The starting design is a 115-residue nanobody that rests its CDR loops and part of its framework against a largely helical surface of a DUF4248 domain-containing protein from Bacteroidaceae.

Target sequence: MKKEEETFAIRTYDKAELASLYCPGREPGAALQNLYRWIRRIPRLTEELNATGYNKYRHCYLKQEVEIIVKYLGEP

Starting nanobody: QLQLVESGGGLVQAGGSMRLSCAASRNISDLITGWHRQAPGKQRELVAKIALGITLYADSVKGRFTISRDNTKNTVYLQMNSLKVEDTAVYYCAAFESDVRQTYWGQGTQVTVSS

Co-folded model of the target and the binder:
Amino acid sequence: MKKEEETFAIRTYDKAELASLYCPGREPGAALQNLYRWIRRIPRLTEELNATGYNKYRHCYLKQEVEIIVKYLGEP
Amino acid sequence: QLQLVESGGGLVQAGGSMRLSCAASRNISDLITGWHRQAPGKQRELVAKIALGITLYADSVKGRFTISRDNTKNTVYLQMNSLKVEDTAVYYCAAFESDVRQTYWGQGTQVTVSS
Repeated sequence: MKKEEETFAIRTYDKAELASLYCPGREPGAALQNLYRWIRRIPRLTEELNATGYNKYRHCYLKQEVEIIVKYLGEP
Repeated sequence: QLQLVESGGGLVQAGGSMRLSCAASRNISDLITGWHRQAPGKQRELVAKIALGITLYADSVKGRFTISRDNTKNTVYLQMNSLKVEDTAVYYCAAFESDVRQTYWGQGTQVTVSS
């Protein structure tokens, strides 16, 4: 059934929300730490994020930031 | 437009090793490729990804599994060592083509780890 298949949408996400999509079944804080680790391992990803004026203290990734993350990590 | 075919799964005793292969129908050098797995009653989870010389692993398999890719054979591999009963799942090959935002999935190969 098409309604049972979730397609990933590029939009603003809470950081823990996006991390839980990448790391399902993990406690949200642990999922977020894992996503941070993956992003830091990819220097070009970090560079592109920072070029957008990325605010690491914000609780969400904006649509443009999600586009960049997906460019390097693929969809969850 | 891209077909992925997994092979190499089967039954193995805990502590053993197994190598999965994923043959792609065309060149995959510019794609993000990887492995996911789904155990009965659980959500599908990322196991490993490889692109542009960078590898990423789920914490549960880090140090035990190794992903690699041979672009001349259009093939992605997953070497699984020190297998545990918890690794029992259907393993899916995946490829992501960012230009068209398309994810391609293989049919899956069963891996069963017995104690």

All structures and effects on binding described here are computed predictions, not laboratory measurements. Residues are numbered sequentially along each chain, without an antibody numbering scheme.

In the binder's CDR2, Leu56 lies against target Trp38 and Arg41, the backbone of Thr55 hydrogen-bonds to Arg41, and Lys49 touches target Leu73 and bonds to its backbone. Ile32 in CDR1 meets target Tyr72 and Leu73. In CDR3, Phe96 covers target Val70, Gly74 and Glu75, while Arg101 reaches target Ile10. From the framework, Leu46 leans on target Trp38, Gln43 and Glu45 touch target Pro24, and Asp59 forms salt bridges with target Arg26 and Arg37. Each mutant is made from the best binder so far, called the parent, and compared with it.

The first mutant changes Ile54 to Tyr in CDR2 and Thr103 to Trp in CDR3. Ile54 only grazes target Arg41 and Ile42, as Thr103 does target Glu75. Swap in both aromatics and the binder is predicted to bind much like the parent. Tyr54 rests on Ile42 and hydrogen-bonds to the backbone of target Tyr72, and Trp103 lies against Glu75. However, binder Gln43 and Lys49 lose packing, which may cancel those gains. Neither mutation is kept.

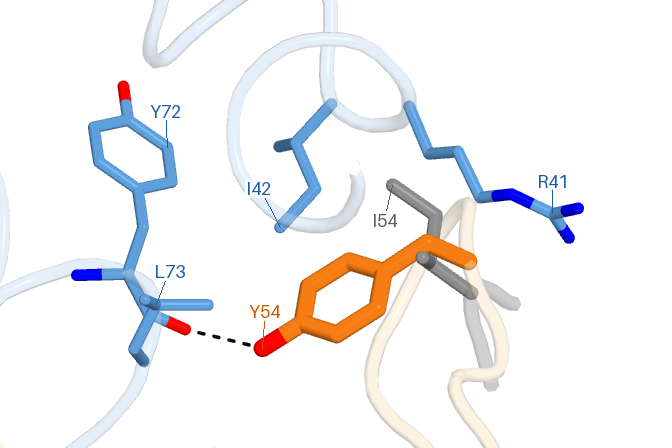
Ile54 to Tyr, with the old side chain in gray, the new one in orange, and target Arg41, Ile42, Tyr72 and Leu73 in blue. Each close-up shows one of several predicted models, with close polar atoms joined by dashes; a bond that most other predictions lack is treated as absent in the text.

Ser29 to Ala alters a CDR1 residue that has no lasting contact with the target. With alanine in place, the target is engaged about as well as by the parent in the prediction. Ala29 makes no steady contact either, so the hydroxyl seems dispensable. The parent stays.

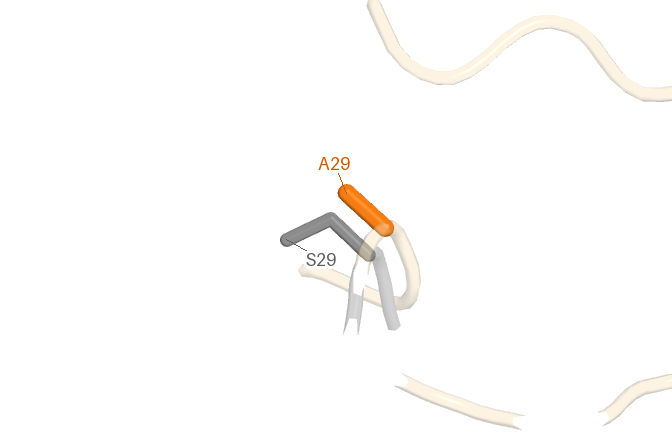
Ser29 to Ala, with no target residue near enough to draw.

Thr55 to Glu and Leu56 to Arg put charges where CDR2 bonds through its backbone to target Arg41 and lies against Trp38 and Arg41. When binding is examined for this mutant, the computed result is a loss relative to the parent. No reliable bound arrangement emerges. Arginine may be unwelcome beside the positive Arg41, but the two mutations cannot be judged separately, and both are dropped.

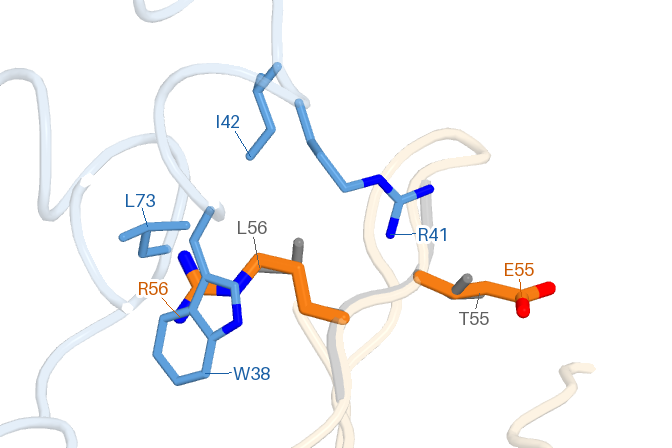
Thr55 to Glu and Leu56 to Arg, laid onto the parent's pose beside target Trp38, Arg41, Ile42 and Leu73.

Thr55 to Pro changes only the residue whose backbone bonds to target Arg41. The binder with this proline is a far stronger predicted hit than the parent. The hydrogen bond survives and its neighbours gain contacts: binder Leu52 meets target Arg44 and Tyr72, and Ile54 settles against Arg41, although Lys49 stops packing against target Leu73. Proline restricts backbone rotation, so it plausibly holds CDR2 in a shape that fits this surface. This mutant becomes the parent.

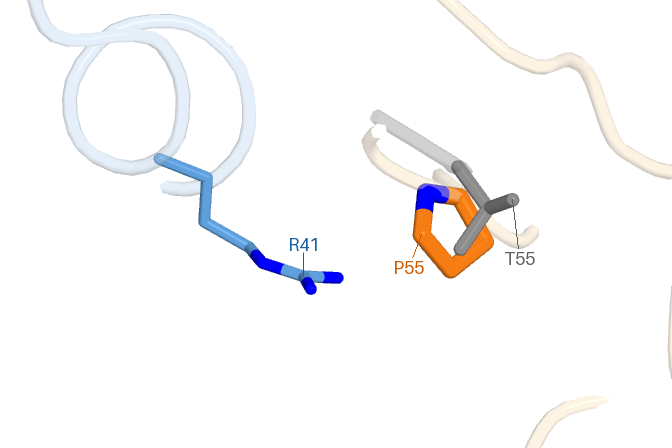
Thr55 to Pro, beside target Arg41.

Leu52 to Glu replaces the CDR2 side chain now touching target Arg44 and Tyr72. Swap in glutamate and the design ends up a stronger binder in the model. Glu52 keeps the Tyr72 contact, adds one with target Ile42 and forms a salt bridge with Arg44. The likely advantage is that its methylene groups still provide packing while its tip complements the arginine's charge. Glu52 is carried forward with Pro55.

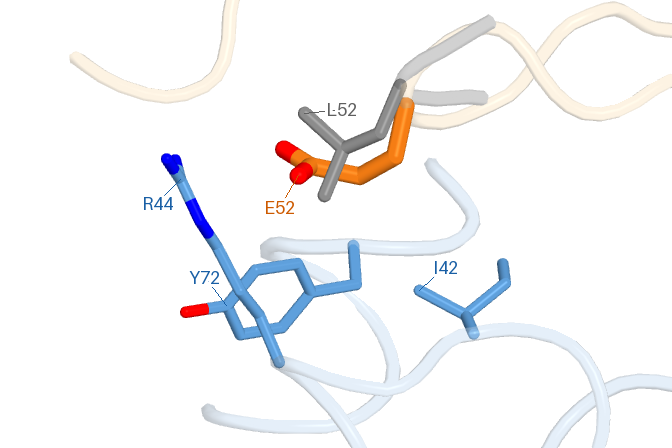
Leu52 to Glu, among target Ile42, Arg44 and Tyr72.

Glu52 to Asp shortens that acid beside target Ile42, Arg44 and Tyr72, while Leu56 to Lys changes the residue lying on target Trp38 and Arg41. With both in place, the target is predicted to be engaged far worse than by the parent. The binder cannot be placed with confidence. A shorter reach at 52 or a positive charge near Arg41 could be responsible, and this pair alone does not say which. The parent is retained.

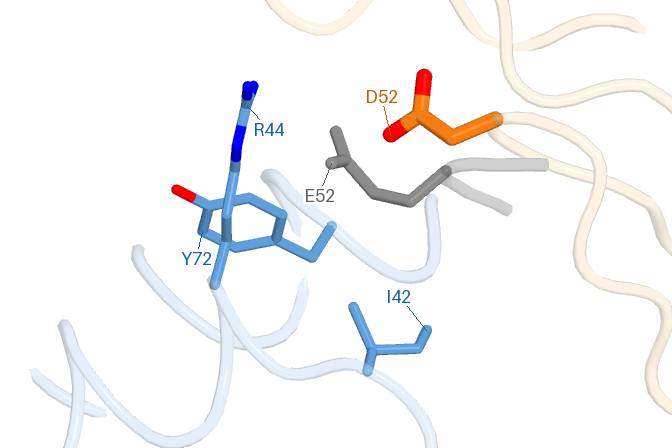
Glu52 to Asp, superimposed on the parent's pose with target Ile42, Arg44 and Tyr72.

Ile32 to Phe in CDR1 comes with Phe96 to Glu in CDR3. Ile32 touches target Tyr72 and Leu73, and Phe96 covers target Val70, Gly74 and Glu75. Modelled binding for this mutant shows a loss relative to the parent. Phe32 adds a contact with Gly74. Glu96 gives up Val70 and bonds to the backbone of Glu75, but sits near that residue's negative charge. Elsewhere, binder Arg101 gains polar contacts while Ser98 and Thr103 lose hydrogen bonds. Charge repulsion, lost aromatic packing and extra bulk at 32 may each contribute, and the pair is discarded.

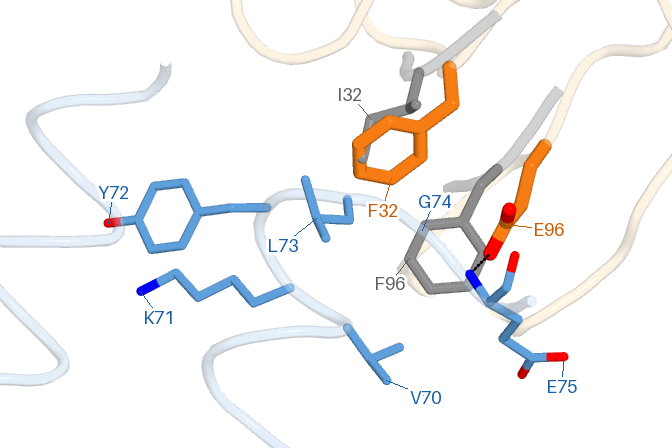
Ile32 to Phe and Phe96 to Glu, along target Val70 through Glu75.

Asp30 to Asn removes a charge from a CDR1 position with no stable partner on the target. The binder with asparagine is a predicted hit comparable to the parent. Asn30 finds no partner either, suggesting that this charge matters little. The parent is unchanged.

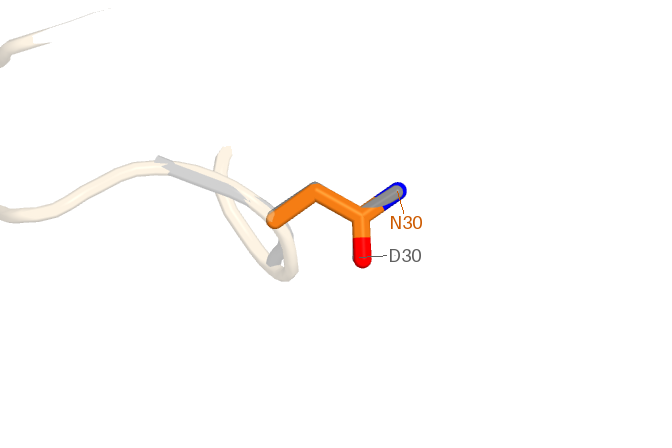
Asp30 to Asn, with no target residue within drawing distance.

Leu56 to Tyr puts an aromatic ring at the CDR2 position touching target Trp38 and Arg41. Swap it in and the design is expected to be a far weaker binder. The prediction offers no dependable complex, so the explanation is tentative: a space that suits leucine may not admit a longer, rigid ring. Leu56 stays.

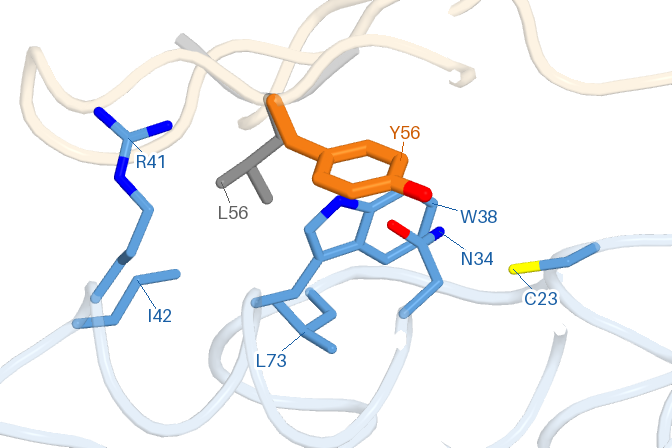
Leu56 to Tyr, laid onto the parent's pose near target Asn34, Trp38, Arg41, Ile42 and Leu73.

Ala51 to Met enlarges a CDR2 residue that just brushes target Ile42 and Tyr72. With methionine in place, modelled engagement of the target is far worse than the parent's. Met51 does reach Tyr72, but neighbouring Glu52 loses its packing against both Ile42 and Tyr72. The small alanine probably leaves room for that neighbour to seat itself, and it is kept.

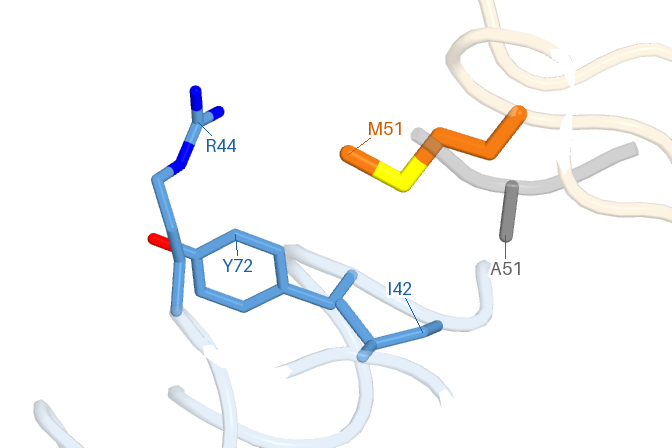
Ala51 to Met, near target Ile42, Arg44 and Tyr72.

Ile54 to Val trims one carbon from a CDR2 side chain resting on target Arg41 and Ile42. When binding is computed, the result is approximate parity with the parent. Valine holds both contacts, though binder Leu56 loses its own with Arg41. The extra carbon appears unnecessary, but the parent remains as it is.

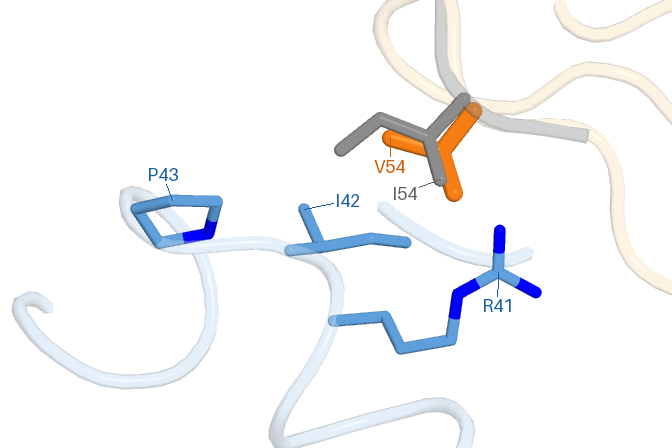
Ile54 to Val, beside target Arg41, Ile42 and Pro43.

Ile32 to Val is now combined with Ile54 to Val. The CDR1 isoleucine touches target Tyr72 and Leu73, and the CDR2 one touches target Arg41 and Ile42. The binder with both valines is a stronger predicted hit than the parent. Val32 retains only Leu73, Val54 keeps both partners, and binder Ser98 trades a hydrogen bond to the backbone of target Lys71 for packing against that residue. Since Val54 alone makes little difference, the gain points to Val32, by itself or together with Val54. Less bulk may let the surfaces settle more comfortably. Both valines enter the parent.

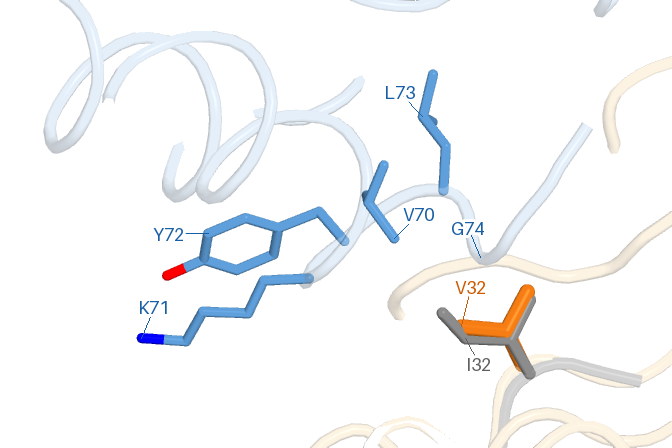
Ile32 to Val, along target Val70 through Gly74.

Glu52 to Asp, this time alone, shortens the CDR2 acid that touches target Ile42 and Tyr72 and pairs with Arg44. Swap in aspartate and predicted binding ends up much like the parent's. All these contacts persist, while target Glu75 gains a salt bridge from binder Arg101 and loses a hydrogen bond from Thr103. Either acid seems to serve, which makes Lys56 the likelier cause of the earlier loss with Asp52, although the parent has since changed. Glu52 is retained.

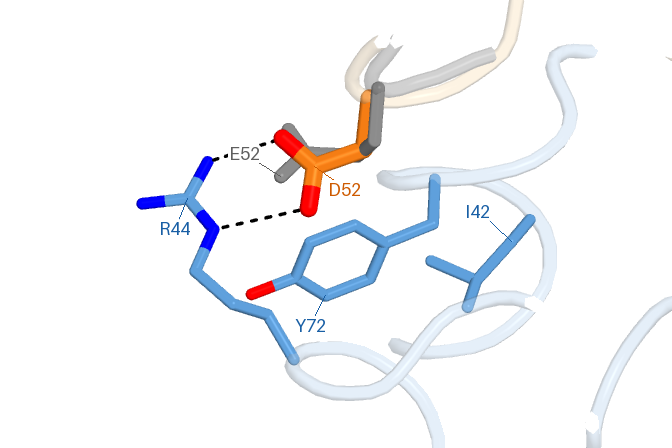
Glu52 to Asp, among target Ile42, Arg44 and Tyr72.

Leu56 to Tyr is repeated in the parent with two valines, where the leucine rests only on target Trp38. With tyrosine in place, the target is again predicted to be engaged far worse. No trustworthy placement is found, so trimming positions 32 and 54 apparently does not make the ring acceptable. The mutation is dropped.

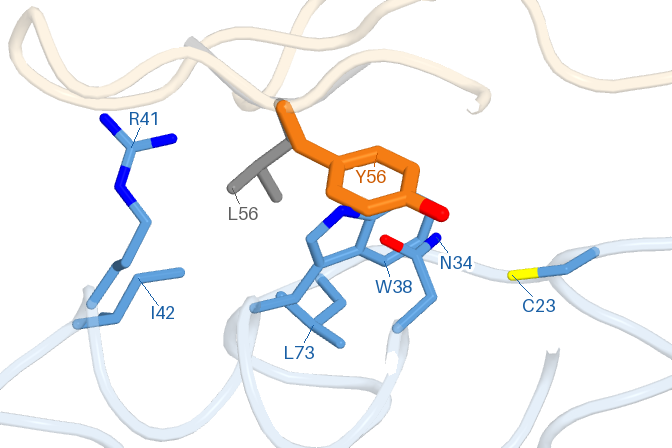
Leu56 to Tyr, overlaid on the parent's pose near target Asn34, Trp38, Arg41, Ile42 and Leu73.

Glu52 to Tyr and Pro55 to Tyr replace two CDR2 residues: the acid contacting target Ile42, Arg44 and Tyr72, and the proline whose backbone bonds to target Arg41. The computed result for binding is a loss relative to the parent. Tyr52 keeps only Tyr72, Tyr55 preserves the backbone bond, and binder Val32 parts from target Leu73. Losing the salt bridge and loosening the loop are both plausible costs, which this pair cannot separate. Neither tyrosine is kept.

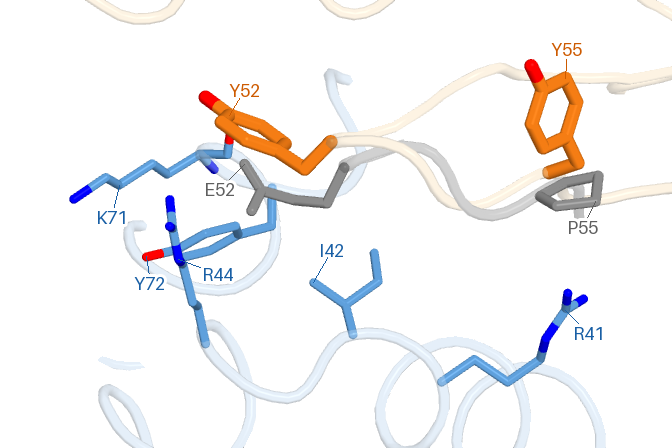
Glu52 to Tyr and Pro55 to Tyr, with target Arg41, Ile42, Arg44, Lys71 and Tyr72.

Tyr57 to Leu changes a CDR2 residue in glancing contact with target Asn34 and Trp38. The binder with leucine is, by prediction, a hit comparable to the parent. Leu57 only skims Trp38, and binder Lys49 gains a hydrogen bond to the backbone of target Glu75. Position 57 looks peripheral, and the parent stands.

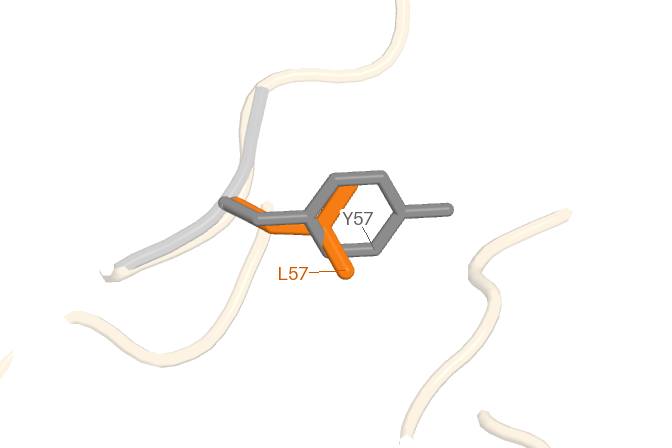
Tyr57 to Leu, with no target residue close enough to show.

Val32 to Phe enlarges the CDR1 side chain resting on target Leu73. Swap in the ring and the design ends up a far weaker binder in the model. Phe32 touches target Tyr72 instead, and binder Asp59, Ser98 and Thr103 each lose a contact, with target Arg26, Lys71 and Glu75 respectively. Such scattered losses suggest that bulk here shifts the whole binder. Val32 stays.

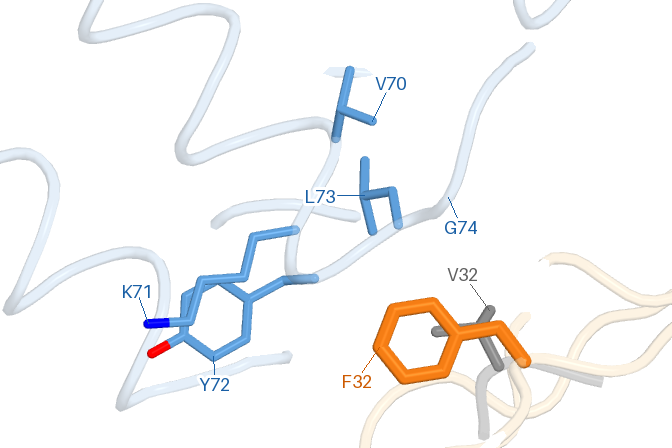
Val32 to Phe, along target Val70 through Gly74.

Val32 to Pro puts a cyclic residue at the same contact with target Leu73. With proline in place, the target is expected to be engaged about as well as by the parent. Pro32 touches target Tyr72, Leu73 and Gly74. Binder Lys49 regains packing against Leu73, and Arg101 leaves target Ile10 for a salt bridge with target Glu67. Proline probably fits because it is compact like valine, but its added contacts bring no clear gain and it is not adopted.

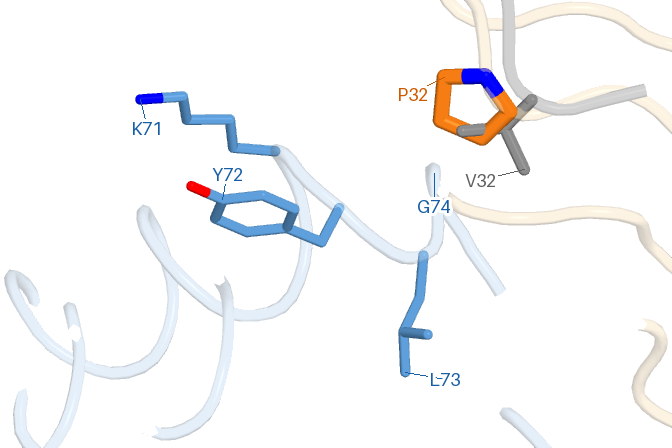
Val32 to Pro, beside target Lys71, Tyr72, Leu73 and Gly74.

The best design overall carries Ile32 to Val, Leu52 to Glu, Ile54 to Val and Thr55 to Pro. It is predicted to bind far better than the starting nanobody, and its interface is modelled with confidence.

Final nanobody: QLQLVESGGGLVQAGGSMRLSCAASRNISDLVTGWHRQAPGKQRELVAKIAEGVPLYADSVKGRFTISRDNTKNTVYLQMNSLKVEDTAVYYCAAFESDVRQTYWGQGTQVTVSS

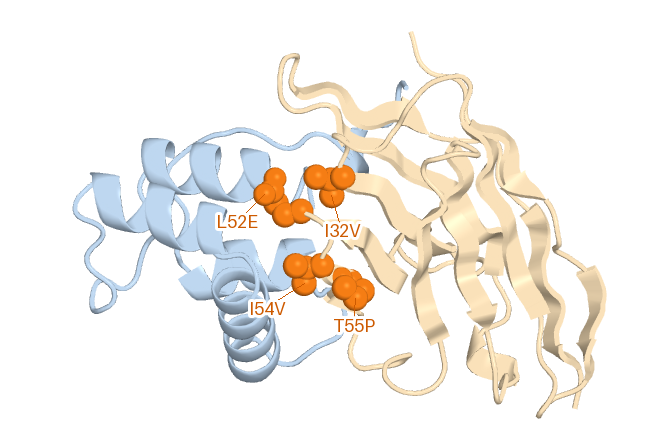
The whole final complex, with the target in pale blue, the binder in pale orange and the side chains that differ from the start as orange spheres.

Against this target, the predictions favor a CDR2 fitted closely to target Trp38, Arg41, Ile42, Arg44 and Tyr72. On the binder, that means proline at 55, with its backbone bonded to Arg41, and glutamate or aspartate at 52 to pair with Arg44. It also means leucine at 56 against Trp38 and a small alanine at 51, while position 54 is more permissive and valine suffices there. In CDR1, a compact valine or proline at 32 is preferred against target Leu73. The best model also keeps binder Phe96 over target Val70, Lys71, Gly74 and Glu75, supported by binder Leu46, Lys49, Asp59, Ser98, Arg101 and Thr103, though none of these is tested alone.

The predictions disfavor added bulk in the form of phenylalanine at 32, methionine at 51 or tyrosine at 56. Positive charge at 56 and negative charge at 96 also look unfavorable, on the weaker evidence of paired mutations. The changes tried at binder positions 29, 30 and 57, which have little or no contact with the target, leave predicted binding about where it is.